# Antibody changes at the surface of ThiS

The target is the thiamine biosynthesis protein ThiS from Actinomycetes: MHITVNGEARETAATTVEELVVEEVGQAPGAGTAVAIDAEVVPRSEWGSTRVAEGSRVDILTAVQGG

The starting antibody Fv, with heavy chain (HC) and light chain (LC) each numbered sequentially, is: VH: QVQLPESGPRLVKPSETLSLTCSVSGESINNEDVSWTWIRQHPGKGLEWIGNIQVSGTTYYSPSLKTRLTISIDTSKNQFYLRLNSATAADTAVYYCARRGPIEWRGAIVSFAMDVWGQGTTVTVSS VL: DIVMTQSPLSLPVTPGEPASISCRSSQSLLQLFGFNDLDWYLQKPGQSPQLLIYLASNRASGVPDRFSGSGSGTYFTLKISRVEAEDVGVYYCMQNLQGPLTFGQGTKVEIK

All structures and binding outcomes here come from computational prediction, not measurement.

## Around the target's C-terminal tail

Q: Does HC F112K sacrifice predicted binding strength?

A: Yes, a great deal. HC Phe112, in CDR-H3, rests against target Gly32, Ala63 and Gln65, whereas the lysine mutant cannot be placed reliably. A flexible, charged chain is probably a poor substitute for a flat ring on this uncharged patch.

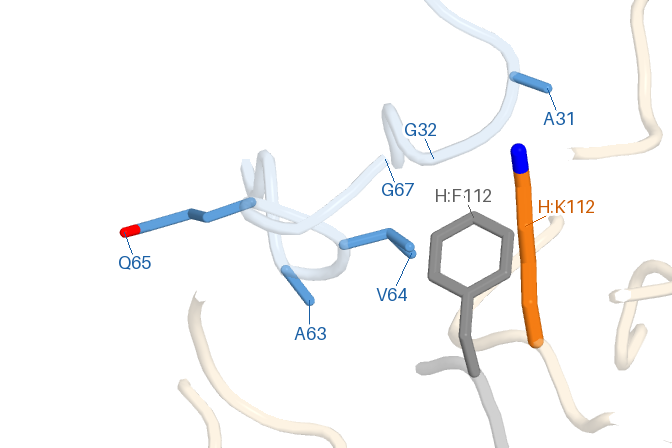
HC F112K near target Gly32, Ala63 and Gln65, with the old side chain gray, the new one orange and target residues blue. These views use one predicted model apiece and draw its polar contacts as dashes; a bond that most other predictions lack is treated as absent in the text.

Q: Is HC Y60M likely to gain or lose predicted affinity?

A: Likely neither. HC Tyr60, in CDR-H2, lies along target Gln65, Gly66 and Gly67, while methionine touches Val64 instead. HC Ser35 moves its hydrogen bond to the backbone of target Gln65, HC Asn52 loses its bond to that backbone, and HC Trp49 leaves target Gly66. The tail seems to allow more than one arrangement. The baseline, the best design so far, stays the same.

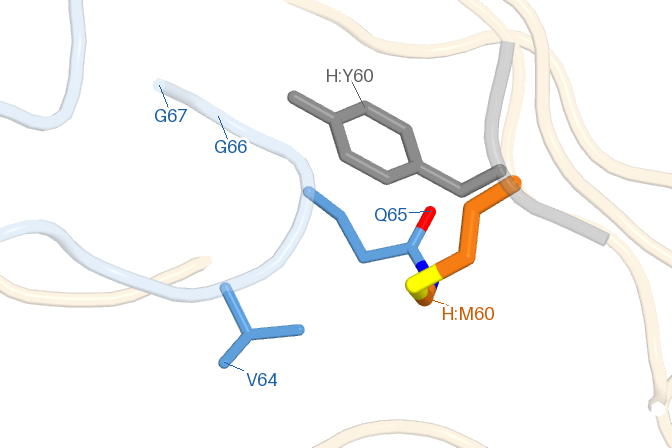
HC Y60M beside target Val64 through Gly67.

Q: Would one expect HC N52Y to bind less well than the baseline?

A: Yes, much weaker binding is predicted. HC Asn52, in CDR-H2, hydrogen-bonds to the backbone of target Gln65, and the tyrosine mutant has no dependable pose. Since Y60M loses this bond harmlessly, crowding by the large ring is the likelier cause.

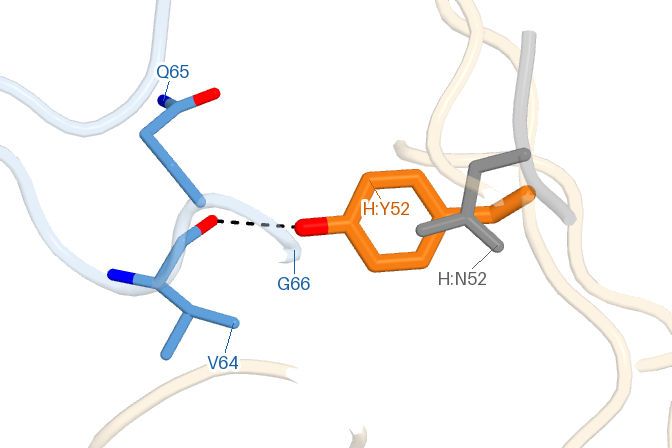
HC N52Y beside target Val64, Gln65 and Gly66.

## CDR-H1 and CDR-H3

Q: Does HC D33N/I109L cost predicted binding strength?

A: Yes, it does. HC Asp33, in CDR-H1, only grazes target Ala31, while HC Ile109, in CDR-H3, sits against Ala31 and Gly32. The mutant's position is uncertain. One change removes a charge and the other moves a side-chain branch, and this pair cannot show which is responsible.

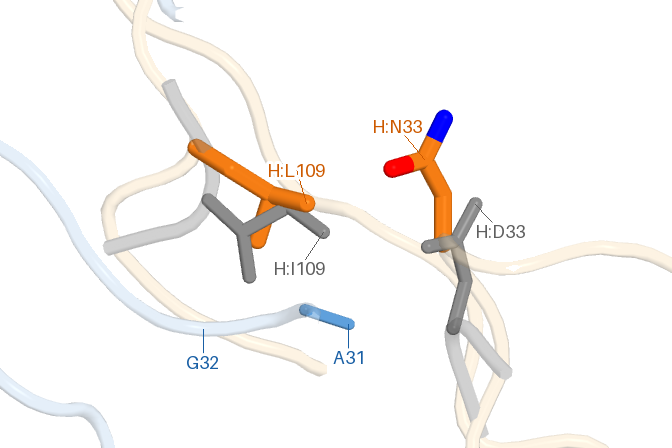
HC D33N/I109L near target Ala31 and Gly32.

Q: Is HC I109F likely to raise or lower predicted affinity?

A: It is likely to lower it. Isoleucine's fit against target Ala31 and Gly32 gives way to an unresolved pose. Both side chains are hydrophobic, which suggests that shape matters against these small residues.

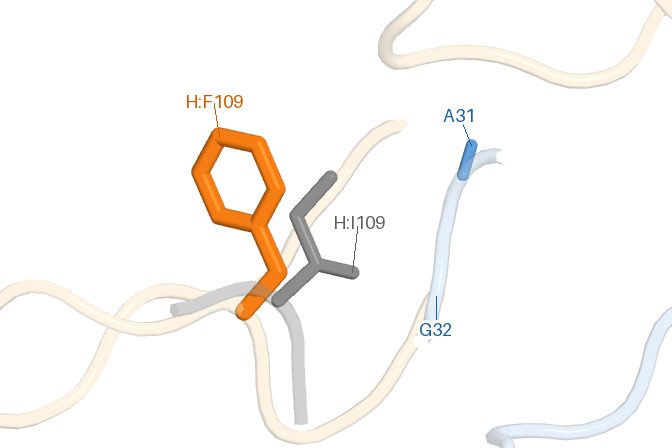
HC I109F facing target Ala31 and Gly32.

Q: Would one expect HC R100G to bind less well than the baseline?

A: No, comparable binding is expected. HC Arg100, in CDR-H3, hydrogen-bonds to the backbone of target Val64, and glycine makes no lasting contact. HC Ser35 also loses its bond to target Gln65, while HC Asn52 gains packing there. That rearrangement may compensate in this setting. The change is not kept.

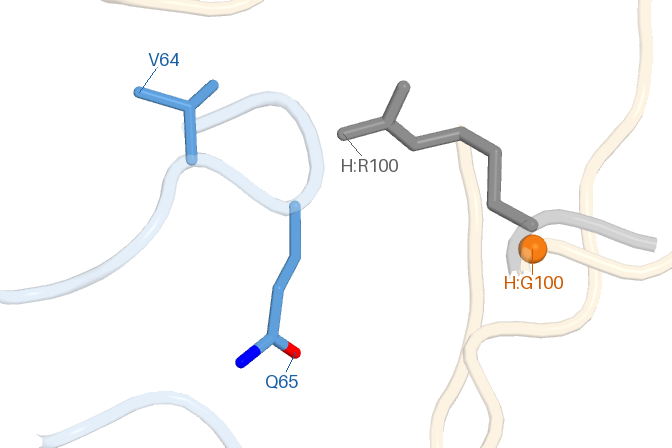
HC R100G near target Val64 and Gln65.

Q: Does HC A108M/F112V sacrifice modelled binding strength?

A: Yes, heavily. In the baseline, HC Ala108 touches target Ala34, and HC Phe112 covers target Gly32, Ala63 and Gln65. The mutant yields no trustworthy arrangement. Losing the ring fits the F112K result, but the longer methionine could also crowd the target's strand.

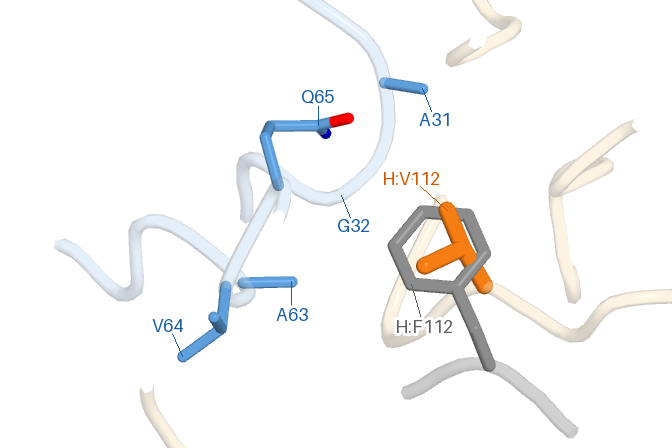
The HC F112V change near target Gly32, Ala63 and Gln65.

Q: Is HC D33R likely to gain or lose predicted affinity?

A: It is likely to gain, and it becomes the baseline. Arginine only brushes target Ala31, as aspartate does, and HC Ala108 loses its contact with target Ala34, so the contacts do not explain the gain. Reversing a negative charge may suit this acidic target, although no salt bridge appears.

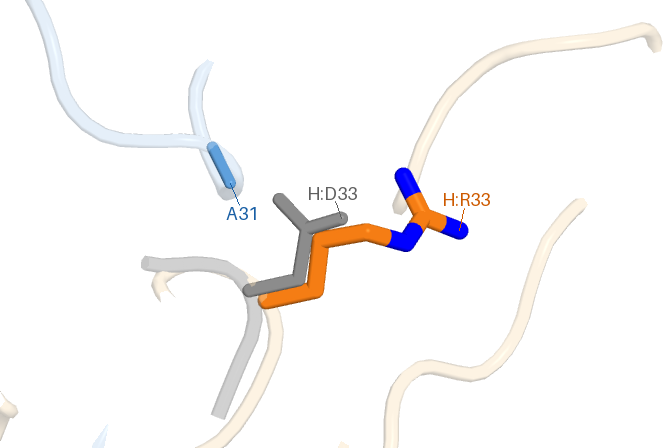
HC D33R near target Ala31.

## Beside the target's glycines

Q: Is HC Y60A with LC L101I expected to bind less well than the baseline?

A: Yes, far weaker binding is predicted. HC Tyr60 lines target Gln65 through Gly67, and LC Leu101, in CDR-L3, meets Gly66. No reliable pose emerges after the changes. Shrinking one side chain and reshaping the other may leave the tail unsupported, but their effects cannot be separated.

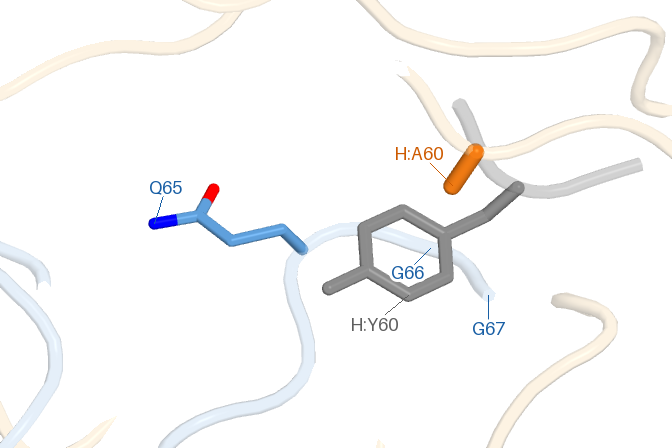
The HC Y60A change beside target Gln65, Gly66 and Gly67.

Q: Does HC Y60R sacrifice predicted binding strength?

A: Yes, by a wide margin. Tyrosine lies along target Gln65 through Gly67, while the arginine mutant cannot be positioned with confidence. Its added charge may be poorly accommodated among this baseline's side chains, though no contacts are available to confirm that.

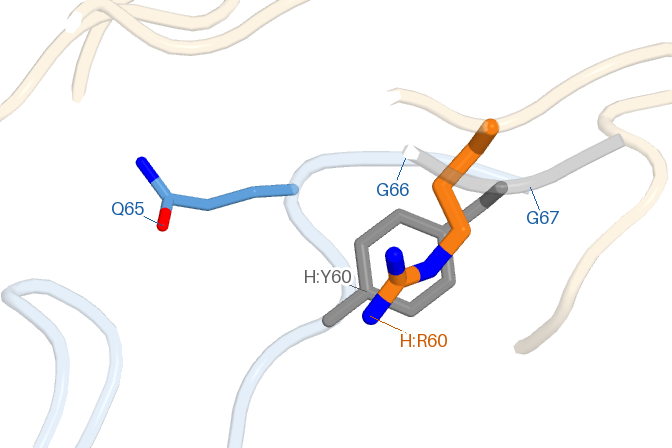
HC Y60R alongside target Gln65, Gly66 and Gly67.

Q: Is HC I109L likely to gain or lose predicted affinity?

A: It is likely to lose a great deal. Isoleucine contacts target Ala31 and Gly32, and leucine leaves the pose in doubt. The two are isomers, so the branch close to isoleucine's backbone probably matters, for packing or for loop shape. This change could also account for the D33N/I109L loss, although the baseline differs.

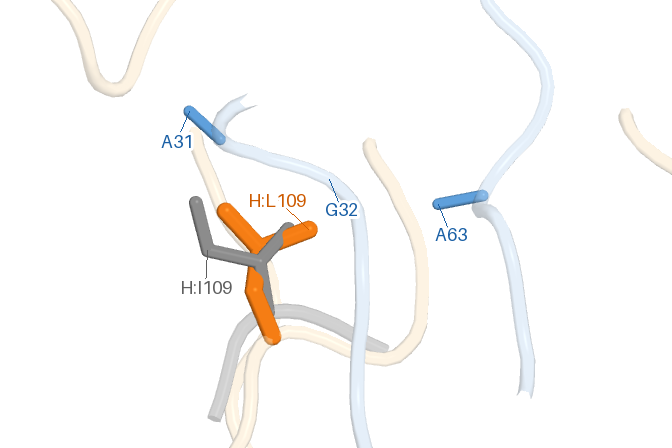
HC I109L near target Ala31, Gly32 and Ala63.

Q: Would one expect HC Y60T to bind less well than the baseline?

A: No, similar binding is expected. Threonine keeps tyrosine's contacts with target Gly66 and Gly67 but not Gln65. Target Gln65 gains hydrogen bonds from the backbones of HC Glu32 and Val34, and HC Ser35 trades its bond there for packing. HC Trp49 and LC Leu101 both leave target Gly66. The gains and losses appear to cancel, and tyrosine stays.

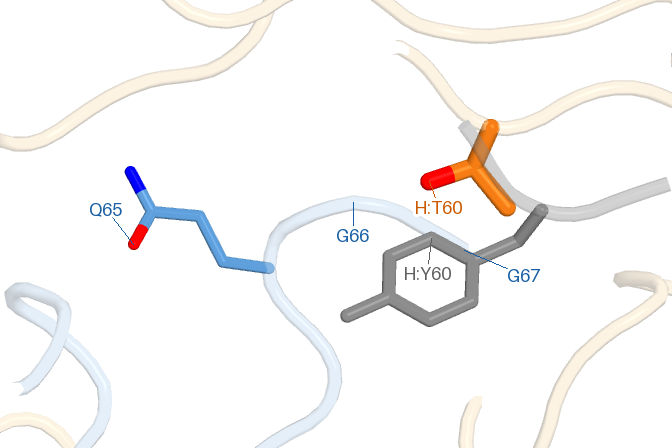
HC Y60T beside target Gln65, Gly66 and Gly67.

## CDR-L1 and CDR-H2

Q: Does LC F35L cost predicted binding strength?

A: No, predicted strength improves, and the change joins HC D33R in the baseline. Neither phenylalanine nor leucine at this CDR-L1 position touches the target consistently, so contacts offer no explanation. The smaller side chain might help settle the loop carrying LC Leu32 and Phe33, which meet the target's strands.

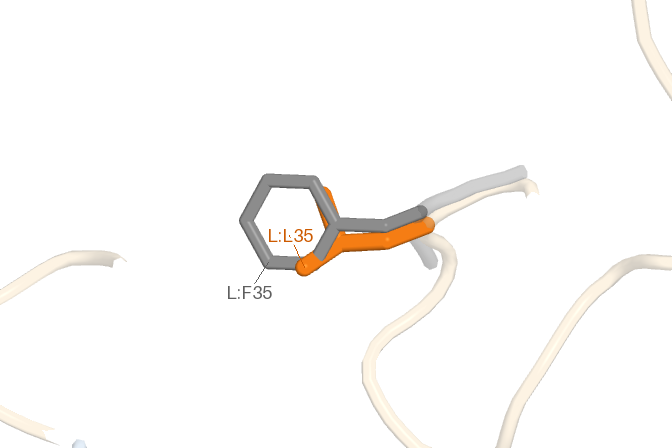
LC F35L, with no target residue close enough to be drawn.

Q: Is HC Y60R with LC D37V likely to gain or lose predicted affinity?

A: It is likely to gain, and both changes enter the baseline. HC Arg60 keeps tyrosine's contacts with target Gly66 and Gly67 but gives up Gln65, and framework HC Trp49 now reaches target Gly67. LC position 37, in CDR-L1, has no stable target contact as either aspartate or valine.

Arginine could suit the target's negatively charged terminus, yet Y60R alone fares badly on the earlier baseline. Its value therefore seems to depend on context, with LC D37V, LC F35L or both making the difference. Neither new change can take the credit alone.

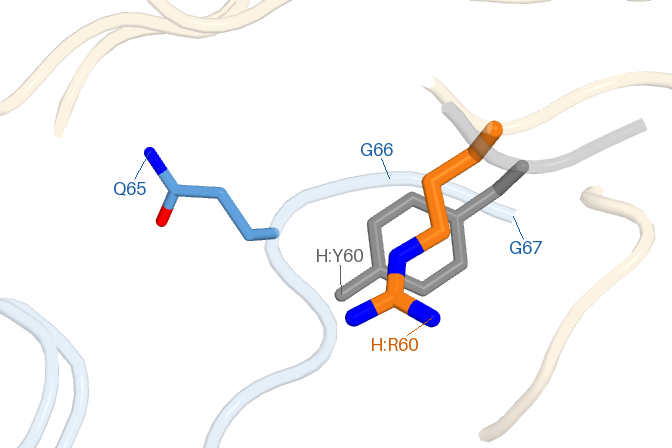
The HC Y60R change next to target Gln65, Gly66 and Gly67.

## The heavy chain around target Gln65

Q: Would one expect HC R100G to bind less well than this baseline?

A: Yes, much weaker binding is predicted. HC Arg100 now hydrogen-bonds to the backbones of target Val64 and Gln65, while glycine scarcely reaches Gln65. HC Arg106, Ala108 and Phe112 gain contacts with target Val41, Ala34 and Ala31 respectively, but HC Ile109 leaves target Ala31 and LC Gln31 leaves target Leu61. The same change is neutral in the starting design, so the interface seems to have grown dependent on this arginine.

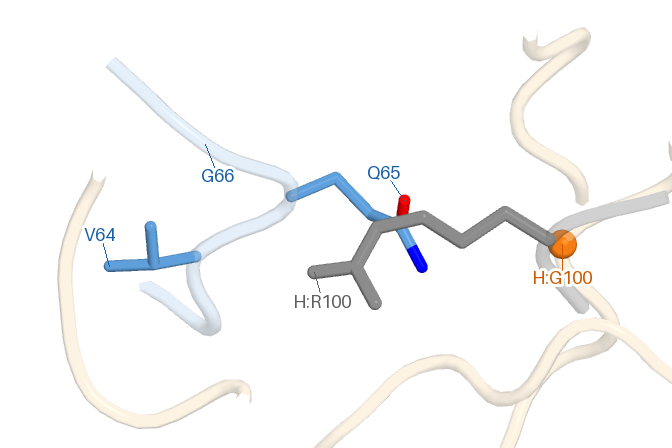
HC R100G near target Val64, Gln65 and Gly66.

Q: Does HC E32L sacrifice predicted binding strength?

A: Yes, severely. HC Glu32, in CDR-H1, only skims target Ala31 and Gln65, whereas leucine's backbone hydrogen-bonds to Gln65. That added bond does not explain the loss. A hydrophobic side chain may be unfavorable at this edge of the interface, or may disturb the loop.

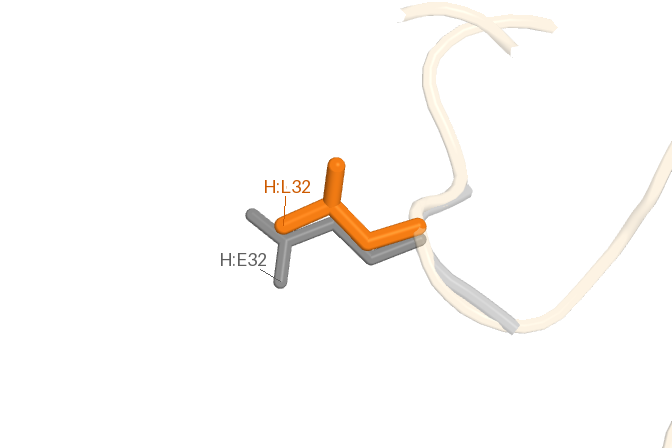
HC E32L, with no target residue near enough to be drawn.

## What ThiS asks of a binder

The best design carries HC D33R/Y60R and LC F35L/D37V. It is predicted to bind far better than the start, with moderate confidence in the modelled interface.

Its sequence is: VH: QVQLPESGPRLVKPSETLSLTCSVSGESINNERVSWTWIRQHPGKGLEWIGNIQVSGTTRYSPSLKTRLTISIDTSKNQFYLRLNSATAADTAVYYCARRGPIEWRGAIVSFAMDVWGQGTTVTVSS VL: DIVMTQSPLSLPVTPGEPASISCRSSQSLLQLFGLNVLDWYLQKPGQSPQLLIYLASNRASGVPDRFSGSGSGTYFTLKISRVEAEDVGVYYCMQNLQGPLTFGQGTKVEIK

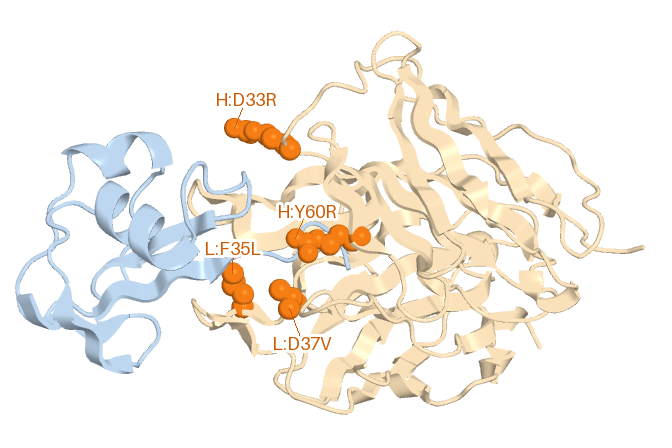
The final complex, with the target pale blue, the binder pale orange and side chains that differ from the start shown as orange spheres.

The predictions favor holding the target's tail through its backbone. HC Arg100 and Ser35 supply hydrogen bonds around target Val64 and Gln65, while HC Trp49 and Arg60 lie against target Gly66 and Gly67. HC position 60 accepts several side chains, but arginine is tolerated only in the company of the light-chain changes.

Around target Ala31, Gly32 and Ala63, the predictions favor shaped hydrophobic packing: isoleucine at HC 109 and an aromatic ring at HC 112. Further nonpolar contacts, not tested by any change, come from LC Leu32 and HC Val110 on target Leu61, LC Phe33 across the target's strands, and HC Trp105 on target Val41. At the margins, arginine at HC 33 and leucine at LC 35 are favored, and valine at LC 37 is favored together with HC Arg60.

The predictions argue against lysine at HC 112, tyrosine at HC 52, leucine or phenylalanine at HC 109, leucine at HC 32, and removing HC Arg100 from the final design. A change's predicted effect can shift with its neighbors, so it is worth retesting whenever the baseline moves.